Mutating a minibinder against sarcosine oxidase subunit gamma

Our starting design is a 79-residue minibinder that lays several strands and their connecting loops against the gamma subunit of sarcosine oxidase from Acetobacteraceae. Every structure and binding outcome here comes from prediction, and nothing has been measured.

The target sequence, possibly a single domain: MHENSVIRHAGITLRALPGMARFALRCAPADAPRASQALGLDLPLAALTASAGAGRAALWLGPDEWLILAEDGAAETLPPAMEDAFAATPFSLVEVSGRQLAYGLSGPGAEEVLAEGCPLDLSDAAFGPGTCTRTLFGKVEMVLWRPGPEPAWHIEVWRSFAPHLHAHLREALLDL

The starting binder: MERYELELVLFDEDGRFVKEYTIEADLDPADPSAFGTITIEDDDGELTLEGWPIIDNQFNFRNADNPESPVLLGKARRL

Predicted complex (target, then binder):
């Protein structure tokens, strides 16, 4: 279902996104430059922000927590690079690729679909380009990310709850 | 510090909804760092949270007792 799922309605597209390597990173914010070196991307330090480039992204989820999205090969290369960069400095990098899926929701008015289950203010003022956070869609946890200025949203969800989230998003979309 | 009514949602380690809480807490929306712990006690036991502000008097929380069992804010209302 999710790998080939594409739904279009009212100028809005709901789509399953391809697989990628995913990591939960924890470290002290003062040590973030070490992670940035290993990742090849500056770790964001401000709430609600993300950094992205060269097929990778780092999403700020808390004062000492990031979700790392990367190309498939990073599952093999990033853990040793992090070990080298942190040396004796404490950190945690846990691969979560098998735990999560992603959906894309795009098109003018996509935020109205999200508003059916997400409690946040999704206006450009509150959730502008580059904004990300852990939040809810109904009774399901998700990470919600707006990568850029176009009306496109990246949704990360636990694999076991992806069918429920997708059905809820689909229902909200078709009711527009 | 300001007083808030918070609606919180607890998920288990498999990401399933477990329960909701409605609590009151004093929070500082201007402090971007973790502001310590909040303990919720009810008939089912004790839940310890860490929290921080994100934007527009909204907050994120995490389950300090079990990071694999997330707690998320559904709604915050300033009292």
């Amino acid at each position: 279902m999710h790998e080939n799922s594409v739904i279009r309605h009212a100028g809005i597209t709901l789509r399953a996104l391809p697989g990628m390597a995913r990591f939960a990173l924890r470290c002290a914010p003062a040590d973030a430059p070490r992670a940035s070196q290993a990742l090849g991307l500056d770790l964001p330090l401000a709430a609600l922000t993300a950094s992205a480039g060269a097929g990778r992204a780092a999403l700020w989820l808390g004062p000492d927590e990031w979700l790392i999205l990367a190309e498939d090969g990073a599952a093999e290369t990033l853990p040793p690079a992090m070990e080298d960069a942190f040396a004796a400095t404490p950190f945690s990098l846990v691969e979560v690729s098998g735990r999560q899926l992603a959906y894309g929701l795009s098109g003018p008015g996509a935020e109205e679909v999200l508003a059916e289950g997400c409690p946040l203010d999704l206006s450009d003022a509150a959730f502008g380009p580059g904004t990300c956070t852990r939040t809810l869609f109904g009774k399901v946890e998700m990470v919600l990310w707006r990568p850029g200025p176009e009306p496109a949203w990246h949704i990360e969800v636990w694999r076991s709850f992806a069918p429920h989230l997708h059905a809820h998003l689909r229902e909200a979309l078709l009711d527009l | 510090m300001e007083r808030y009514e918070l609606e919180l949602v607890l998920f288990d380690e498999d990401g399933r909804f477990v329960k909701e809480y409605t609590i009151e807490a004093d929070l500082d929306p201007a402090d971007p760092s973790a502001f310590g712990t909040i303990t919720i006690e009810d008939d089912d036991g004790e839940l310890t949270l860490e929290g921080w502000p994100i934007i527009d008097n909204q907050f994120n929380f995490r389950n300090a007792d079990n990071p694999e069992s997330p707690v998320l804010l559904g709604k915050a209302r300033r009292l």

The binder's F11 and L72 rest on the target's strand surface around L136 and E141. Further along, its W52 lies against the target's W60, G62 and P63, while its I54 and I55 meet the target's L48. Salt bridges link binder E20 to target K139, binder R62 to target D64 and E65, and binder E68 to target R99. Mutations are always in the binder, and each mutant is built on and compared with the best design so far, the incumbent.

Mutant 1. We have V to L at position 9, R to E at 16, L to V at 73 and G to S at 74. R16 rests on the target's F161, while the other three only graze its L136. The predicted verdict is neutral for binding, so the starting design stays. L9 now sits against L136, but E16 draws away from F161 and the bridge from binder E20 to target K139 is lost. Gains and losses may simply cancel.

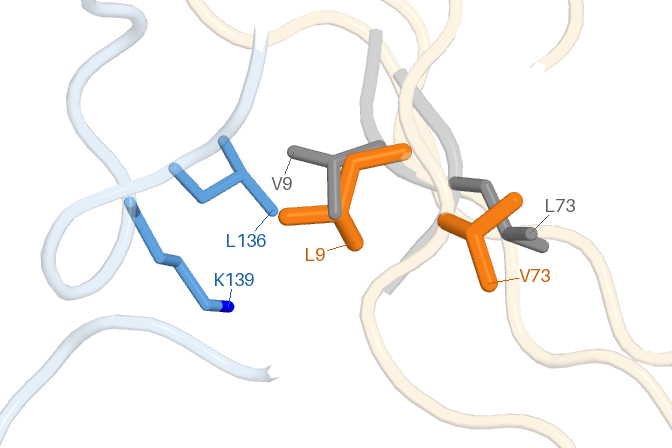
V to L at 9 and L to V at 73 near the target's L136 and K139, with old side chains gray, new ones orange and target residues blue. These views use one predicted model apiece and draw its polar contacts as dashes; the description keeps to bonds found in a majority of the models.

Mutant 2. The change is E to D at position 68, the loop residue that pairs with the target's R99. The predicted outcome is essentially no change, and the incumbent stays. Shorter by one carbon, D68 finds no lasting partner, which suggests that the bridge to R99 is worth little.

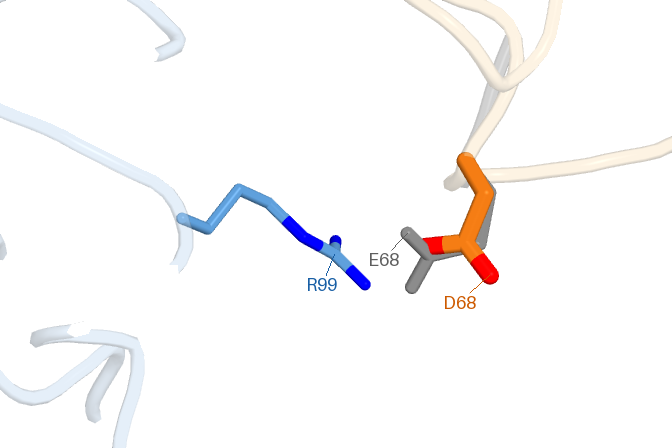
E to D at 68, with the target's R99.

Mutant 3. This binder bears D to N at position 14, G to A at 15, W to R at 52 and I to V at 54. D14 makes a backbone hydrogen bond with the target's S160, G15 skims its W158 and F161, W52 covers its W60 to P63 stretch, and I54 meets its L48. The mutant is predicted to engage less tightly than the incumbent and is dropped. It cannot be placed reliably on the target. Trading a broad aromatic ring for a flexible, charged side chain at 52 is a plausible cause, though any of the four could contribute.

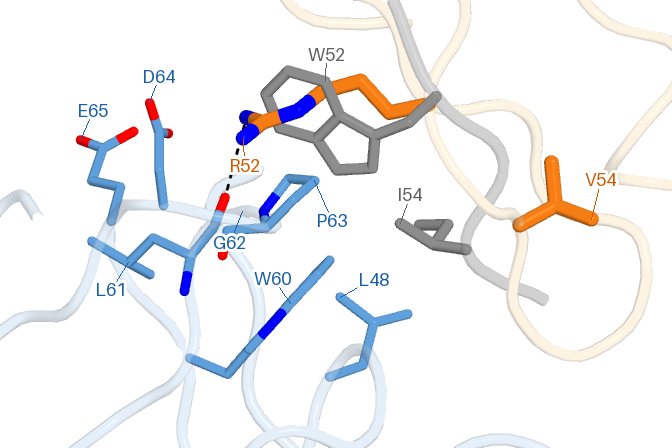
W to R at 52 and I to V at 54, with the target's L48 and W60 through E65.

Mutant 4. Now take E to K at position 20, W to F at 52, N to H at 60 and E to Q at 68. The old residues contact, respectively, the target's K139, its W60 to P63 stretch, T133 and R99. Predicted affinity comes out behind, and the incumbent stays. The docking is too uncertain to read. K20 would face another lysine and F52 would cover less surface, but we cannot apportion the blame.

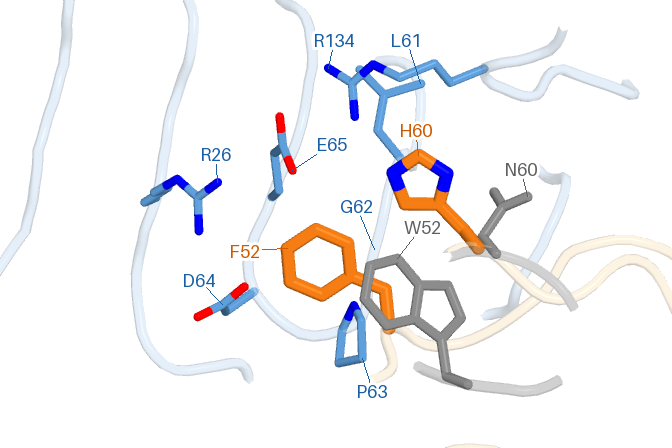
W to F at 52 and N to H at 60, overlaid on the earlier design's pose, with the target's R26, L61 through E65 and R134.

Mutant 5. Here it is F to W at position 11, a strand residue nestled among the target's L136, K139, V140 and E141. The mutation is predicted to destabilize binding and is set aside. No dependable arrangement emerges. With only one change, the likely reading is that this site accommodates a single ring but not the bulkier indole.

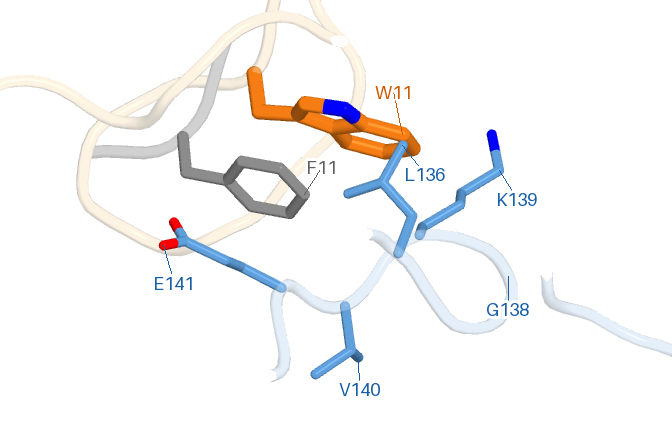
F to W at 11, with the target's L136 and G138 through E141.

Mutant 6. Two changes are made, D to L at position 14 and G to P at 74. D14 has that backbone bond to the target's S160, and G74 lies lightly against its P119 and L136. The predicted outcome is a decline, so neither is kept. The model leaves the binder's placement unresolved. Position 74 is in a strand, where proline removes a backbone hydrogen-bond donor, so I suspect the proline, although it is not tested alone.

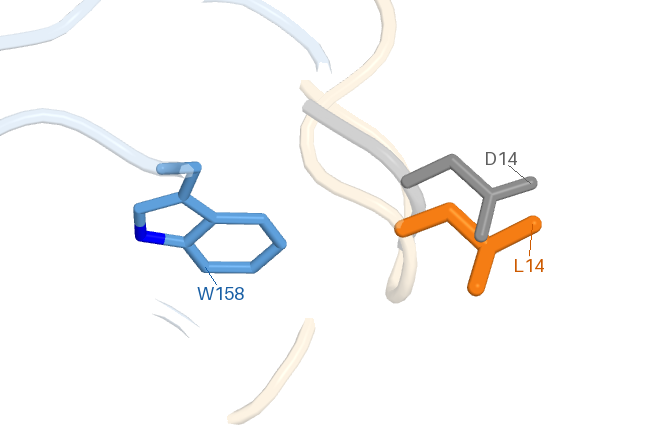
D to L at 14, with the target's W158.

Mutant 7. This binder bears R to E at position 62, where the arginine bridges the target's D64 and E65 while sitting near its R26. It is expected to bind less tightly than the incumbent, which stays. We get no trustworthy complex, but the chemistry is suggestive: reversing the charge would replace both bridges with repulsion, and any attraction to R26 apparently fails to compensate.

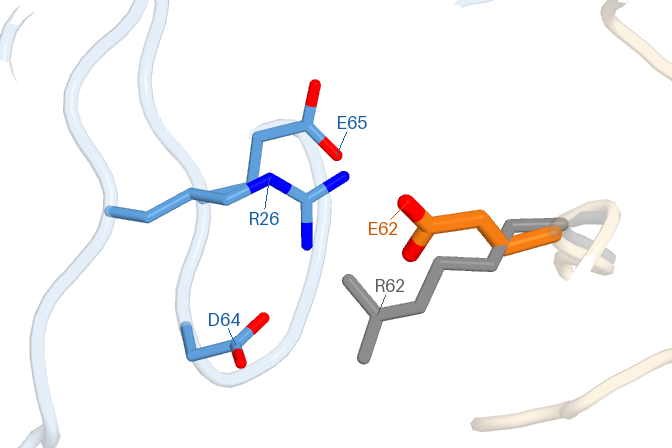
R to E at 62, overlaid on the earlier design's pose, with the target's R26, D64 and E65.

Mutant 8. Consider N to D at position 60, which hydrogen-bonds to the target's T133. Predicted affinity comes out about even, and the asparagine is retained. D60 loses that bond and only brushes the target's W60 and L61. The binder's E68 also lets go of target R99, and its P70 of target E141. The contacts do not explain why these losses cost so little.

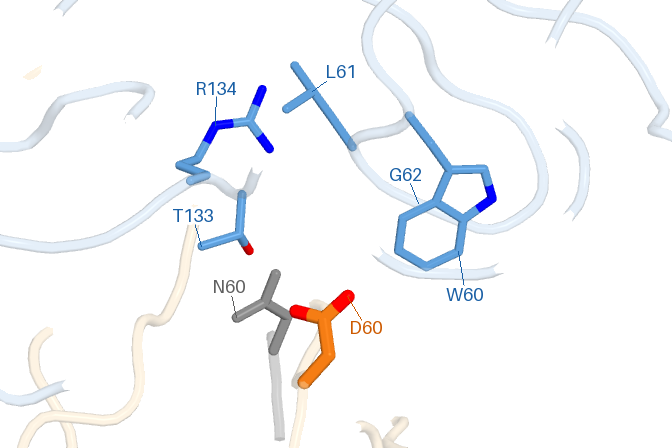
N to D at 60, with the target's W60, L61, G62, T133 and R134.

Mutant 9. Next is S to T at position 33, a loop residue with no persistent target contact. The computed verdict is neutral, leaving the incumbent in place. T33 makes no contact either, as we might expect of a conservative swap away from the interface.

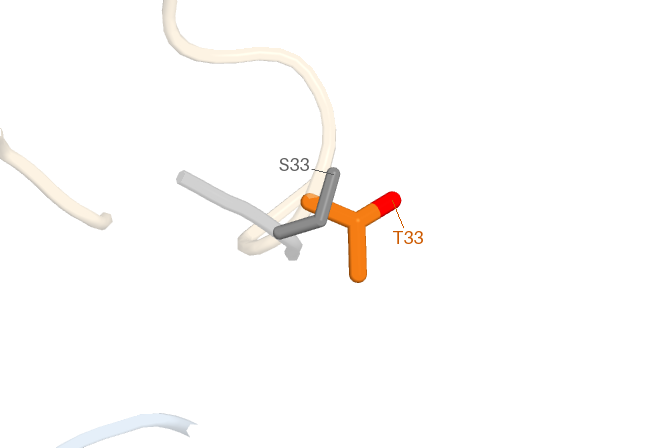
S to T at 33, with no target residue near enough to draw.

Mutant 10. The change is P to K at position 70, a strand residue leaning on the target's E141. The predicted outcome is an improvement, and this becomes the incumbent. K70 keeps the E141 contact and adds one with the target's R134, despite bringing positive charge near both R134 and R26. The bridge from binder E68 to target R99 disappears. Lysine's long hydrocarbon stem may fill the space better, and removing proline may relax the strand.

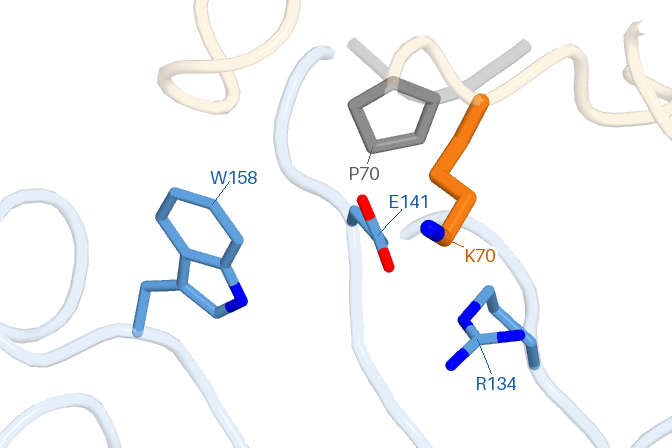
P to K at 70, with the target's R134, E141 and W158.

Mutant 11. This binder bears E to S at position 20, the partner of the target's K139. It is predicted to hold less tightly than the incumbent and is discarded. Short and uncharged, S20 makes no sustained contact. Since nothing else is mutated, this salt bridge appears to be one that matters.

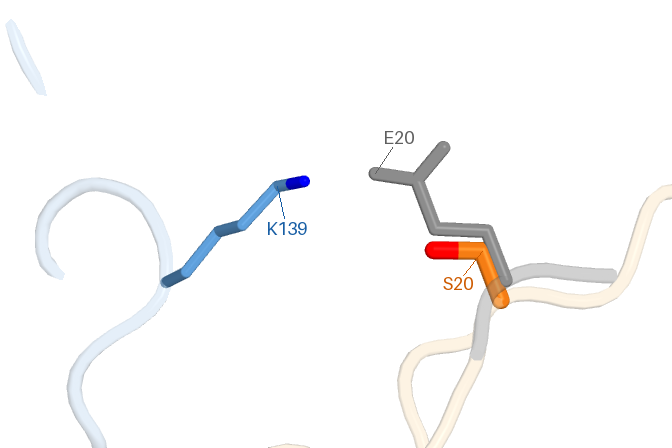
E to S at 20, with the target's K139.

Mutant 12. We pair E to D at position 68 with L to A at 73. By now E68 only grazes the target's R99, and L73 skims its P119 and L136. Predicted affinity comes out ahead, and both mutations carry forward. D68 bridges to the target's R26, and binder K70 trades its contact with E141 for a bridge to the target's E65. A73 remains peripheral. The aspartate did nothing alone in mutant 2, so it may need K70 nearby, or the alanine may be contributing.

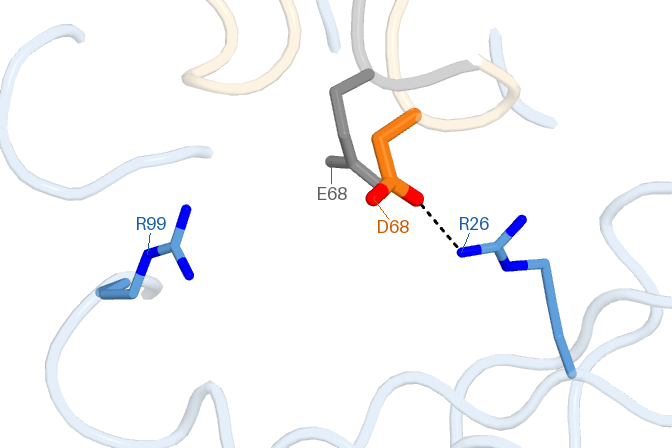
E to D at 68, with the target's R26 and R99.

Mutant 13. Here we have F to V at position 11, E to R at 13, F to L at 17 and P to N at 67. F11 fills its site by the target's L136, and F17 lies along its K139. E13 just reaches the target's R99 and W158, and P67 its R26. The set is predicted to be strongly destabilizing for binding and is rejected. No convincing binding mode remains. Losing both aromatic rings around K139 is my leading guess, though the other mutations may share responsibility.

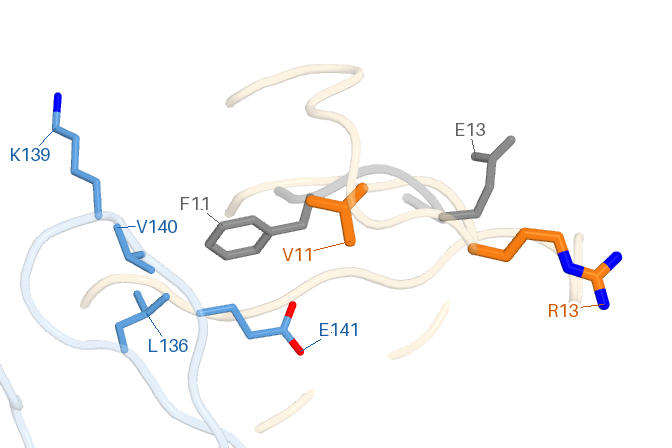
F to V at 11 and E to R at 13, with the target's L136, K139, V140 and E141.

Mutant 14. One change is made, G to A at position 74, at the fringe of the target's P119 and L136. The predicted outcome is an improvement, giving a new incumbent. A74 touches those residues just as lightly, so the contacts offer no explanation. Alanine may steady the strand by restricting a flexible backbone.

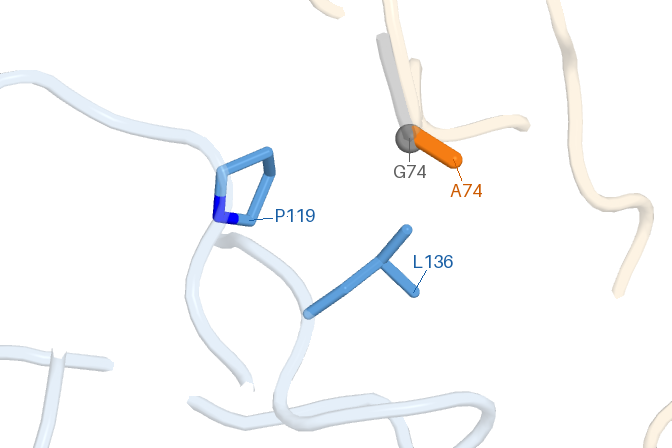
G to A at 74, with the target's P119 and L136.

Mutant 15. This binder bears V to L at position 9, E to L at 41, D to N at 56 and Q to H at 58. V9 now rests on the target's L136, E41 has no regular partner, D56 sits near the like-charged target D121, and Q58 meets the target's L120. The mutant is predicted to engage more tightly, and all four mutations are kept. L9 extends to K139, N56 hydrogen-bonds to D121, H58 spans P119 and L120, and L41 stays clear of the target. Turning a repulsion into a hydrogen bond is an appealing explanation, but none of the four is isolated.

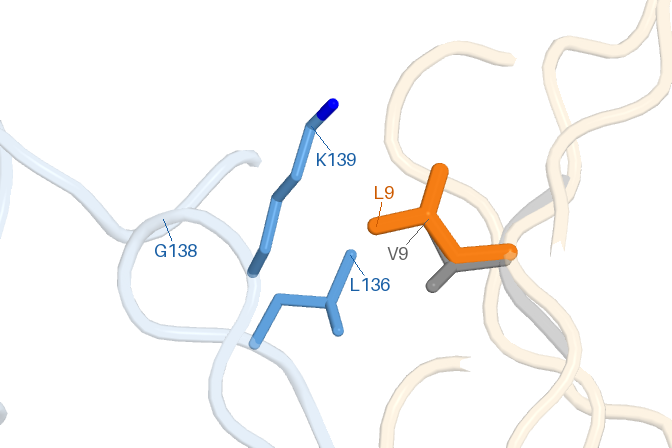
V to L at 9, with the target's L136, G138 and K139.

Mutant 16. Take I to H at position 54 and K to E at 70. I54 lies against the target's L48 and L120, while K70 bridges to its E65 and leans on its R134. Predicted affinity comes out far behind, so the incumbent stays. H54 gains hydrogen bonds to T133 and the R134 backbone but leaves L48. E70 bridges to R134 but puts like charge beside E65, and binder N56 loses its bond to target D121. The new polar contacts probably fail to repay the lost hydrophobic contact and the added repulsion.

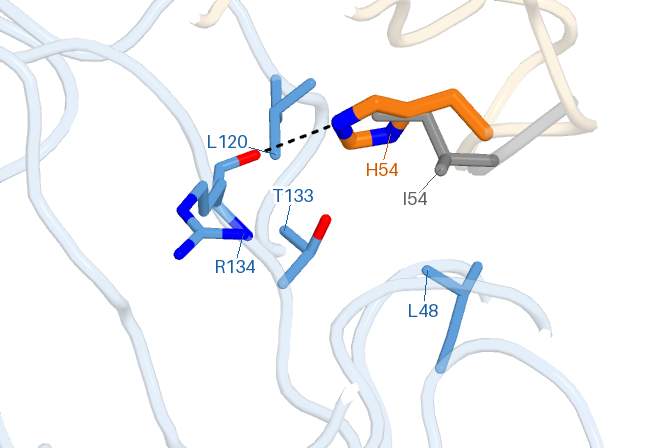
I to H at 54, with the target's L48, L120, T133 and R134.

Mutant 17. Here it is D to W at position 14, which in this incumbent only brushes the target's W158 and F161. The predicted verdict is neutral, and the aspartate stays. W14 makes the same glancing contacts, suggesting that this loop does not press a side chain against those aromatic rings.

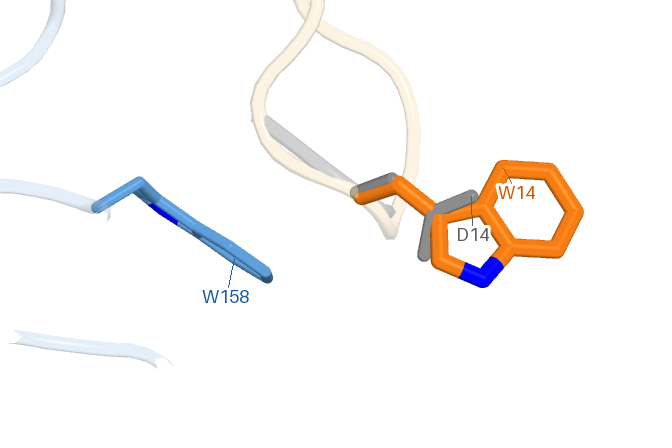
D to W at 14, with the target's W158.

The best design overall is mutant 15, which is predicted to bind far better than the start, with a confidently modelled interface. It carries L9, L41, N56, H58, D68, K70, A73 and A74.

Its sequence: MERYELELLLFDEDGRFVKEYTIEADLDPADPSAFGTITILDDDGELTLEGWPIINNHFNFRNADNPDSKVLAAKARRL

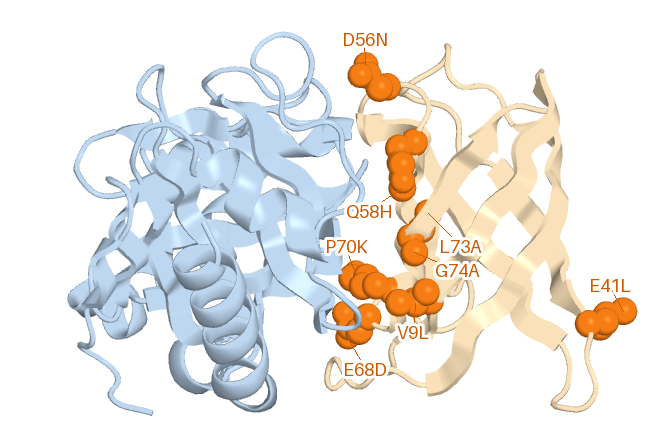
The whole final complex, with the target pale blue, the binder pale orange and the side chains that differ from the start as orange spheres.

So what does this target want? The predictions favor hydrophobic cover for its L136 and K139 region, supplied by the binder's L9, F11, F17 and L72, with phenylalanine preferred to tryptophan at 11. They also favor designs that keep binder W52 over the target's W60 to P63 stretch and binder I54 and I55 against its L48, though those positions are never varied alone.

For charge, the predictions favor an acid at binder position 20 facing target K139, and arginine at 62 facing target D64 and E65. Lysine at 70 improves on proline and can also reach E65. With less certainty, they favor aspartate at 68 for target R26 and a neutral hydrogen-bonding residue at 56 for target D121. Alanine suits 74, while the lone substitutions at 14, 33 and 60 make little difference. The things to avoid are acids facing the target's D64 and E65, a short neutral residue at 20, and, more tentatively, proline at 74, loss of the aromatic rings, or polar replacements in the hydrophobic patches.